Designing an Antibody Fv Against Ribosomal Protein uL29

The target was the large ribosomal subunit protein uL29 from Cyanobacterium. Nothing was measured in the laboratory: every structure and every change in binding was computed.

Target sequence: MAYRSIAEARNLSDEELTAEITSAKQKLFQLRLAQTTGRLEKPHEFKHTRRWVAQLLTIQTERQKGIVRKTTSNIGA

Starting design: VH: EVQLVESGGGLVQPGGSLRLSCAASGFTFSDAMMHWVRKAPGKGLEWVARIYVPHDITRYADSVKGRFTISADTSKNTAYLQMNSLRAEDTAVYYCSREDFETPDGLAYWGQGTLVTVSS VL: DIQMTQSPSSLSASVGDRVTITCRASQDISDMLAWYQEKPGKAPKLLIYSADTLQSGVPSRFSGSRSGTDFTLTISSLQPEDFATYYCQQNLYGSITFGQGTKVEIK

Predicted structure:
């Protein structure tokens, strides 16, 4: 599974972002359970999902603070 | 190769209904962000609707809200636009488009368009 | 809704001219803007995404720039095939609006 880019997440609406966070956290829980029971066959999937959750949460936090992320630097207040 | 093929356009009377289809191939449809965009004669491009297929979450332009419904069927790799209570101003070529994470913010893939004519 | 005010609505230019088209967003949209070329009977073609990044296969005479909420599409040396209508489009968090378009006519 390839990394999903932070650029993709930035184009999500607030409703879509919330749904994706919930879904990604559920997947991460399932992967942790597989790891604990010795059934995790694709450790890269665990790493990719953890990164995706972190990216989604970062974007959610930025929106709650009124930050609009740019490809060029944007000095916030 | 990404392909989007619209169908279902035609002539319909005001107040009528029509369903457009967008058959998709060449990408993972279940992860997609799909759009409908229209071009009316003598007017510019107008975004109509989008669907985030993973969670079936939809958004609509104010001009069509309450009358149009975008949907997706992942078993058929097809997006739909159900158009109800059609008006003369809905006359346009309707394009299906896919948003791609490699070209963020932009709609890189477009179908050929299907013409909808709303006339008495 | 985020409004995109595009100008001019039309222009006439000669082959070889430098053409500049502008869009102004009604609020901060970061660099979440794309430019399109539309020719009669054809689907729109993406030229520039993320305000200034050239889409693959698009000639280098096209460029985009941003200053705050003002965005510019520049054609450095107009070619006969550049006769078309151009649109800007914003995509802030899935809110999508197009500018009204700029028709470029060859003199």
């Amino acid at each position: 599974m390839a990394y999903r880019s932070i650029a993709e997440a930035r184009n999500l609406s607030d409703e879509e972002l919330t749904a994706e966070i919930t879904s990604a956290k559920q997947k991460l829980f399932q992967l942790r359970l597989a790891q604990t029971t010795g059934r995790l066959e694709k450790p890269h999937e665990f790493k990719h999902t953890r990164r995706w959750v972190a990216q989604l949460l970062t974007i959610q936090t930025e929106r709650q603070k009124g930050i609009v992320r740019k490809t060029t630097s944007n000095i916030g207040a | 190769e990404v392909q989007l093929v619209e169908s279902g356009g035609g002539l319909v009377q005001p107040g009528g209904s029509l369903r457009l289809s967008c058959a998709a191939s060449g990408f993972t449809f279940s992860d997609a962000m799909m759009h409908w965009v229209r071009k009316a004669p003598g007017k510019g491009l107008e975004w109509v609707a989008r669907i985030y297929v993973p969670h079936d979450i939809t958004r609509y332009a104010d001009s069509v809200k309450g009358r149009f419904t975008i949907s997706a069927d992942t078993s058929k790799n097809t997006a739909y636009l159900q158009m109800n209570s059609l008006r003369a101003e809905d006359t346009a070529v309707y394009y299906c488009s896919r948003e791609d994470f490699e070209t963020p913010d932009g709609l890189a893939y477009w179908g050929q368009g299907t013409l909808v004519t709303v006339s008495s | 809704d985020i409004q995109m005010t595009q100008s001019p609505s039309s222009l006439s230019a000669s082959v070889g001219d430098r053409v500049t088209i502008t869009c102004r967003a009604s609020q901060d949209i970061s660099d979440m803007l794309a430019w399109y070329q539309e020719k009669p009977g054809k689907a729109p073609k993406l030229l520039i995404y993320s305000a200034d990044t050239l889409q693959s296969g698009v000639p280098s005479r096209f460029s985009g720039s941003r200053s705050g909420t003002d965005f510019t599409l520049t054609i450095s040396s107009l070619q006969p095939e550049d006769f078309a209508t151009y649109y800007c489009q914003q995509n802030l968090y899935g809110s999508i609006t197009f500018g009204q378009g700029t028709k470029v006519e060859i003199k």

Residues are numbered sequentially along each chain, and those labelled heavy or light belong to the binder. In the starting model, CDR-H2 lay against an acidic helix. Heavy R50 formed a salt bridge with target E16, heavy Y52 and H55 hydrogen-bonded to target E20, and heavy I57 rested on target E15 and E16. In CDR-H3, heavy E99, F101 and P104 met target N11, E8 and A7, respectively. Light S30 and Y93 touched target V68 and R63, while light G94 shared a backbone hydrogen bond with target N11. Each trial was compared with the parent sequence, meaning the best design up to that point.

1. Heavy I57Q was predicted to be detrimental to binding. The isoleucine had packed against target E15 and E16, whereas the variant could not be placed reliably. Glutamates have nonpolar stems beneath their charged tips, and these may suit a branched hydrocarbon better than a polar amide.

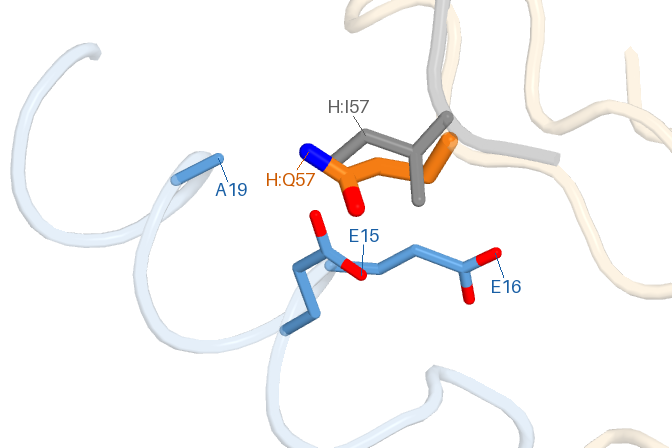
Heavy I57Q is overlaid on the parent's pose, with the old side chain gray, the new one orange, and target E15, E16 and A19 blue. Each close-up shows one of several predicted models, with close polar atoms joined by dashes; the text follows the consensus of the predictions, so the two can differ.

2. With heavy Y52F+H55W+D105S and light D28N in place, predicted binding fell sharply. Heavy Y52 had hydrogen-bonded to target R4 and E20, and heavy H55 to E20, while the other two residues only grazed the target. No dependable pose emerged. Losing the tyrosine hydroxyl or adding a bulky tryptophan could have been responsible, but neither was tested alone.

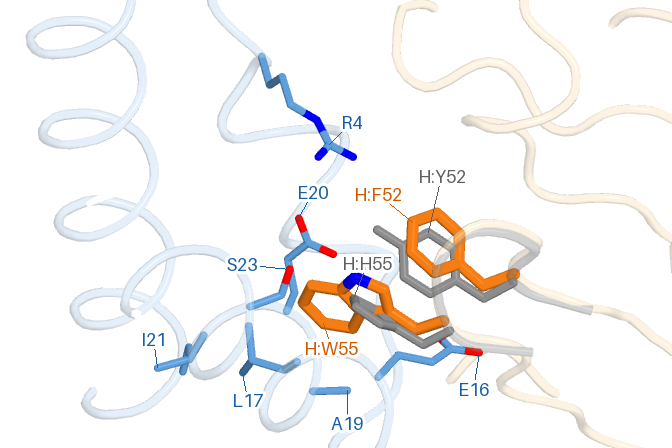
Heavy Y52F+H55W is overlaid on the parent's pose near target R4, E16, A19 and E20.

3. The binder bearing heavy M33F fell far short of the parent sequence in the model. This CDR-H1 methionine had only brushed target L12 and E16, and the variant's placement was uncertain. A rigid aromatic ring may fit poorly beside that glutamate.

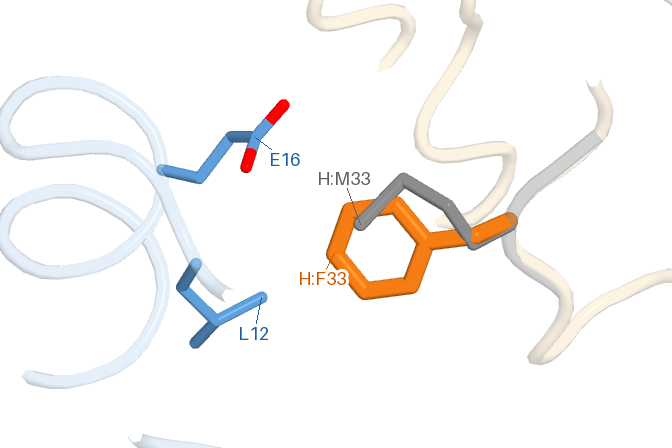
Heavy M33F is superimposed on the parent's pose beside target L12 and E16.

4. Heavy M33K + light S30Q was predicted to benefit binding, and both mutations entered the parent sequence. Where methionine had made little contact, the lysine formed a salt bridge with target E16 and a hydrogen bond to the backbone of target N11. Light Q30, in CDR-L1, lay against target V68 as the serine had. The contacts suggest that the flexible, positive lysine mattered more, although the pair was not separated.

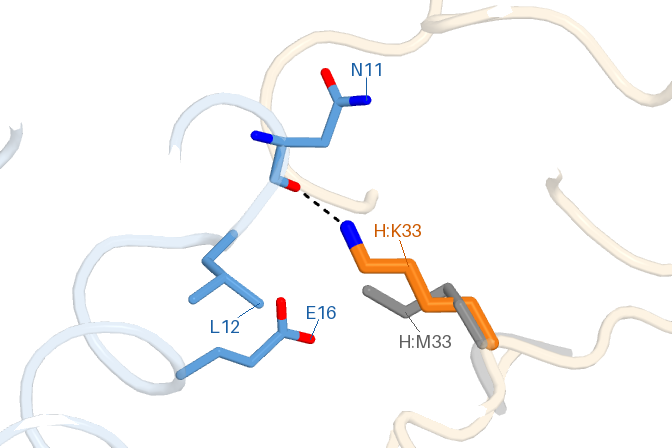
Heavy M33K is shown with target N11, L12 and E16.

5. With heavy H55M+R59Y and light M32Q+S50E, computed binding dropped steeply. In the parent sequence, heavy H55 had hydrogen-bonded to target E20, heavy R59 had skimmed target S13 and E15, light M32 had leaned on target R69, and light S50 had shared a backbone hydrogen bond with target K70. Removing a positive charge near the acidic helix may have hurt, but without a trustworthy pose the cause remained open.

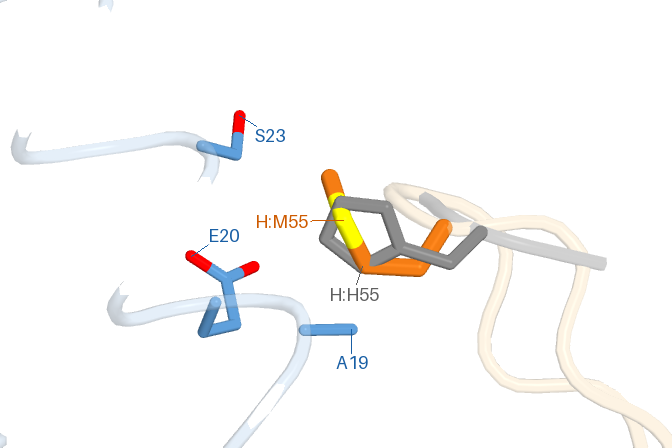
Heavy H55M is shown with target A19, E20 and S23.

6. The binder carrying heavy Y52W+H55N was predicted to underperform the parent sequence by a wide margin. The original rings had together covered target L12, E16, A19 and E20, each hydrogen-bonding to E20. The variant had no well-defined placement, perhaps because enlarging one side chain and shrinking the other spoiled the fit along the helix.

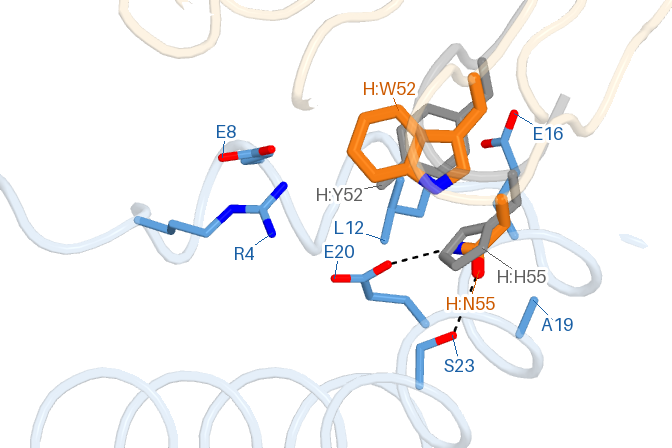
Heavy Y52W+H55N appears beside target L12, E16, A19 and E20.

7. For modelled binding, heavy Y52H+I57H was strongly detrimental. The tyrosine and isoleucine had packed along target L12, E15, E16 and E20, and the new contacts could not be established. Histidine is shorter than tyrosine and more polar than isoleucine, so it may have substituted poorly at either site.

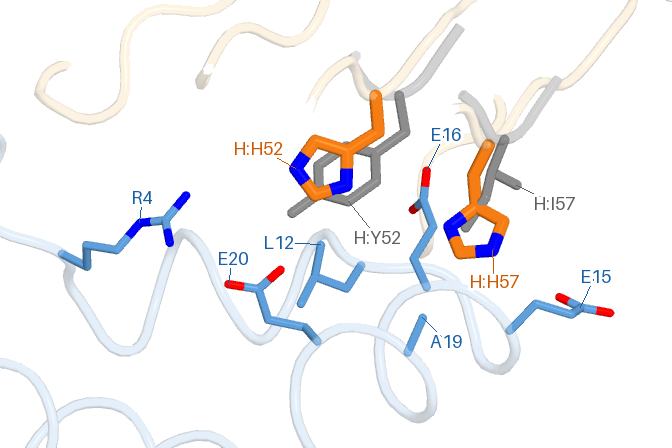
Heavy Y52H+I57H appears beside target L12, E15, E16 and E20.

8. With light M32Q+S50D in place, predicted binding fell. Light Q32 gave up the methionine's packing on target R69 and merely brushed target N11. Light D50, in CDR-L2, lost the backbone hydrogen bond with target K70 and only skirted K70 and T71. Placing an acid near a lysine thus produced no salt bridge, and either lost contact could explain the decline.

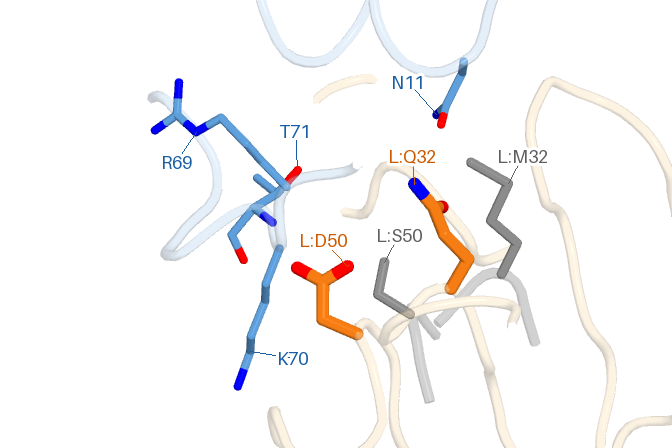
Light M32Q+S50D is shown with target N11, R69, K70 and T71.

9. The binder bearing heavy Y52K+I57V+D105E and light D52Q did far worse than the parent sequence in the model. Heavy Y52 and I57 had packed on the acidic helix, while heavy D105 and light D52 had formed salt bridges with target R69 and K70, respectively. With both regions altered and no reliable pose, no single mutation could be blamed.

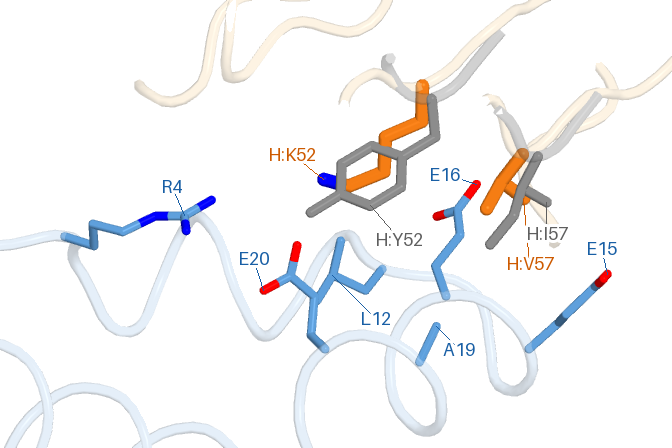
Heavy Y52K+I57V is overlaid on the parent's pose near target L12, E15, E16 and E20.

10. Light D52E was roughly neutral for predicted binding and was not kept. The aspartate's salt bridge with target K70 disappeared, and the longer glutamate found no lasting partner. That bridge apparently contributed little, as is common when water competes for charged groups.

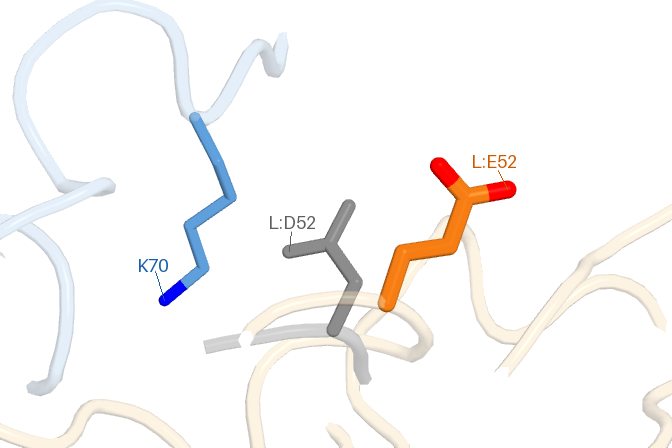
Light D52E is shown beside target K70.

11. With light Y93E, predicted binding rose, giving a new parent sequence. The CDR-L3 tyrosine had packed against target R63, whereas the glutamate only grazed target S13 and R69. Elsewhere, heavy K33 and E99 gained hydrogen bonds to target N11, and heavy K33 also packed against it. The glutamate's own contacts did not explain the gain, which may have been indirect.

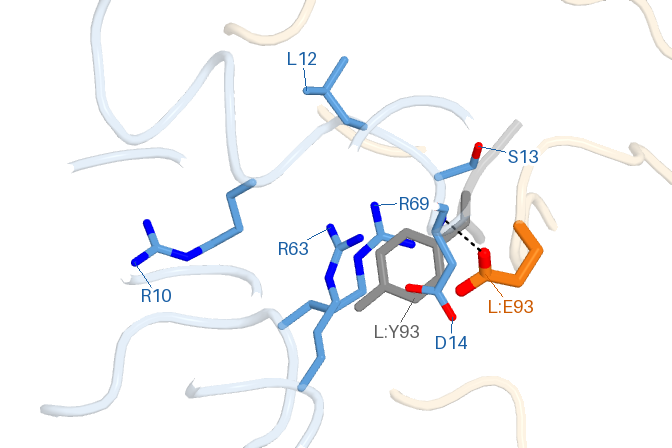
Light Y93E appears with target S13, D14, R63 and R69.

12. The binder with heavy R50K+H55Q+F101L+P104K was computed to trail the parent sequence badly. Heavy K50 kept the salt bridge to target E16, heavy Q55 kept the histidine's contacts, and heavy K104 remained peripheral. Heavy L101, however, reached only target E8, where phenylalanine had also covered A7 and N11. The binder shifted, and the target N11 contacts gained in trial 11 vanished, suggesting that the damage centred there.

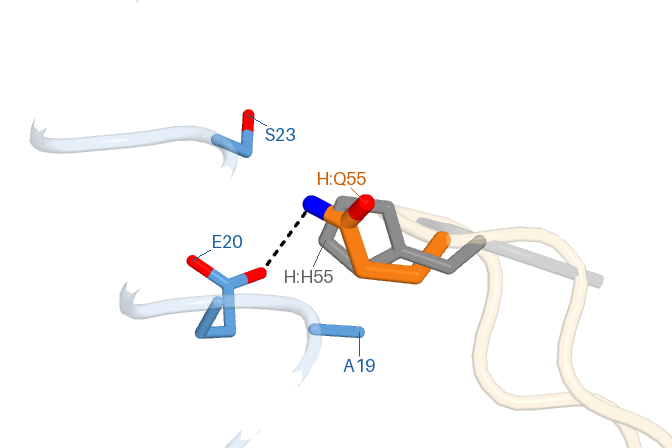
Heavy H55Q is shown with target A19, E20 and S23.

13. Heavy H55L was about neutral for modelled binding, so the parent sequence stood. Leucine gave up the hydrogen bond to target E20 but still packed on A19 and E20 and also reached S23. Heavy Y52 gained a hydrogen bond to target R4, while bonds from heavy K33 and E99 to target N11, and from light Q30 to the target R69 backbone, were lost. Packing seemed sufficient at heavy position 55.

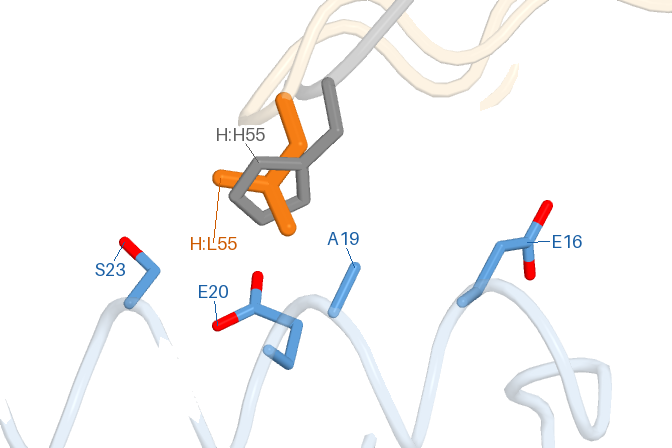
Heavy H55L is shown with target E16, A19, E20 and S23.

14. With heavy K33F+F101M and light Q30D+M32E, predicted binding fell heavily. The mutations removed the lysine linking target N11 and E16, the ring covering target A7, E8 and N11, and two light-chain partners of target R69. The variant could not be docked with confidence. Phenylalanine at heavy position 33 was a likely contributor, given trial 3.

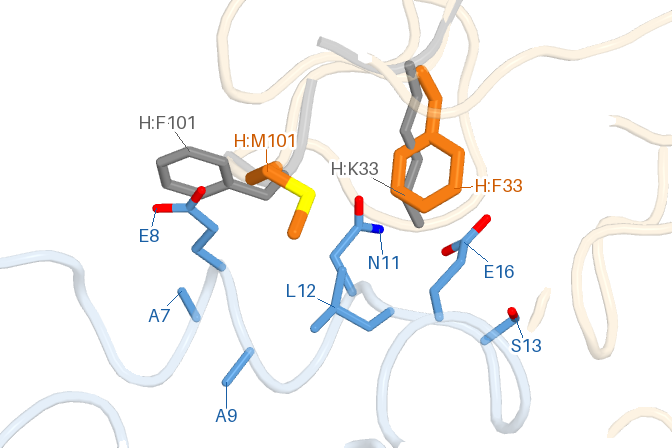
Heavy K33F+F101M is superimposed on the parent's pose near target A7, E8, N11 and E16.

15. The binder bearing heavy T28D+D31G+H55L+T103V outperformed the parent sequence in the model, and all four mutations were carried forward. Heavy D31 had sat close to the likewise negative target E8, which glycine only brushed. Heavy L55 packed on target A19 and E20, and heavy positions 28 and 103 made no persistent contact before or after. Light E93 gained packing on target T72, while heavy K33 and light D31 lost theirs on target N11 and K70. Since heavy H55L alone had been neutral, relief of charge repulsion was a plausible, though unisolated, cause.

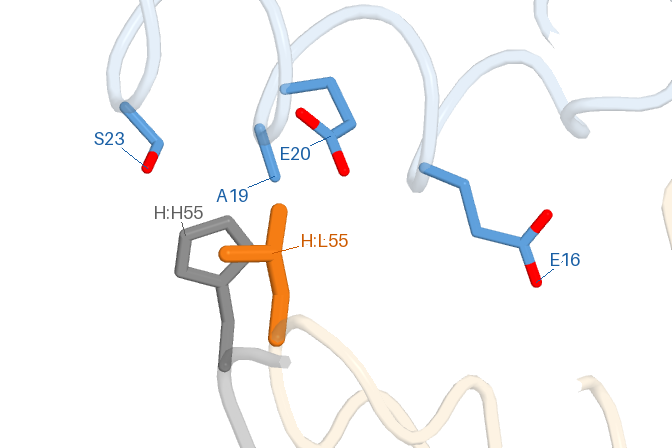
Heavy H55L appears against target E16, A19, E20 and S23.

16. Heavy F101L was detrimental to predicted binding. As in trial 12, leucine held on to target E8 but missed A7 and N11. Heavy K33 gained packing on target E16, but light E93 lost its contact with target T72 and its hydrogen bond to the target D14 backbone. The broad aromatic ring probably spanned this helical surface better.

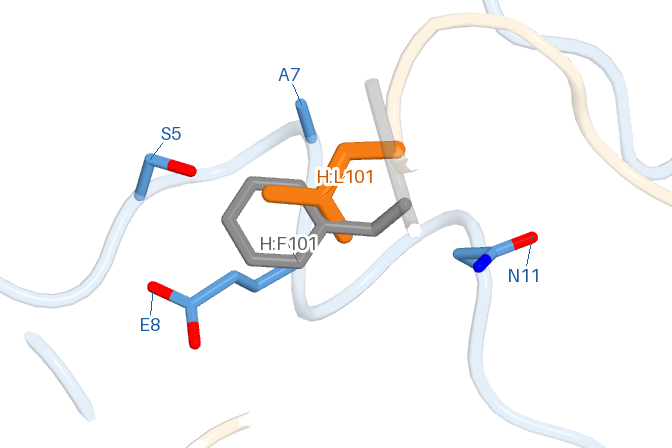
Heavy F101L is shown with target A7, E8 and N11.

17. With heavy E99T in place, computed binding declined. The glutamate had only lightly touched target N11 and K70, and threonine grazed N11 alone. Yet the binder shifted, breaking the salt bridge from light D31 to target R69. Light E93 also lost both its hydrogen bond to the target D14 backbone and its unfavorable closeness to that residue's charge. Heavy E99 may therefore have helped set the binder's orientation.

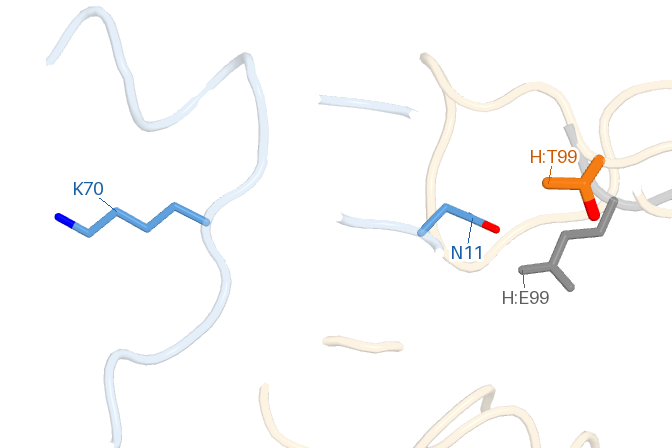
Heavy E99T is shown with target N11 and K70.

The best design came from trial 15. It carried heavy T28D+D31G+M33K+H55L+T103V and light S30Q+Y93E, had a confidently modelled interface, and was predicted to bind far better than the starting design.

Final design: VH: EVQLVESGGGLVQPGGSLRLSCAASGFDFSGAKMHWVRKAPGKGLEWVARIYVPLDITRYADSVKGRFTISADTSKNTAYLQMNSLRAEDTAVYYCSREDFEVPDGLAYWGQGTLVTVSS VL: DIQMTQSPSSLSASVGDRVTITCRASQDIQDMLAWYQEKPGKAPKLLIYSADTLQSGVPSRFSGSRSGTDFTLTISSLQPEDFATYYCQQNLEGSITFGQGTKVEIK

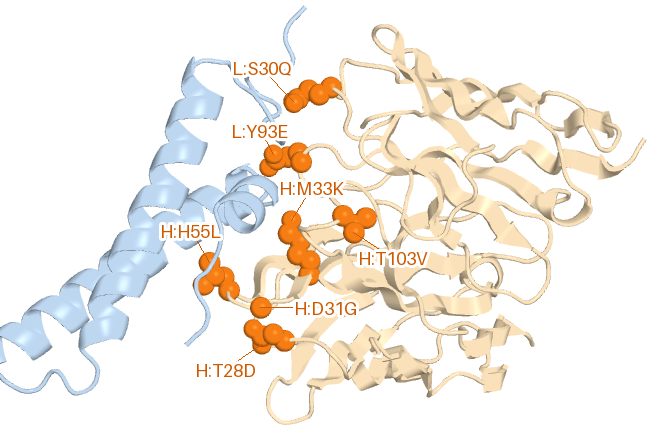
The final complex is shown with the target pale blue, the binder pale orange, and side chains that differ from the start as orange spheres.

The predictions favored positive side chains facing the target's acidic helix, with heavy K33 and R50 pairing with target E16 and heavy R59 with target E15. Around these, they favored tyrosine at heavy 52 for packing and hydrogen bonding to target E20, nonpolar isoleucine at heavy 57, and either leucine or histidine at heavy 55. An aromatic ring at heavy 101 covered target A7, E8 and N11, and glutamate was preferred to threonine at heavy 99. The target's basic loop took the opposite charge, with heavy D105 and light D31 pairing with target R69 and light M32 packing alongside. Glutamate was also preferred to tyrosine at light 93, where it ultimately hydrogen-bonded to the backbone of target D14 and E15 despite the nearby negative charge.

The predictions argued against phenylalanine at heavy 33, glutamine at heavy 57, leucine at heavy 101 and, more tentatively, an acid at heavy 31. Every variant that replaced heavy Y52 or light M32 also fared worse, although those mutations always came with others.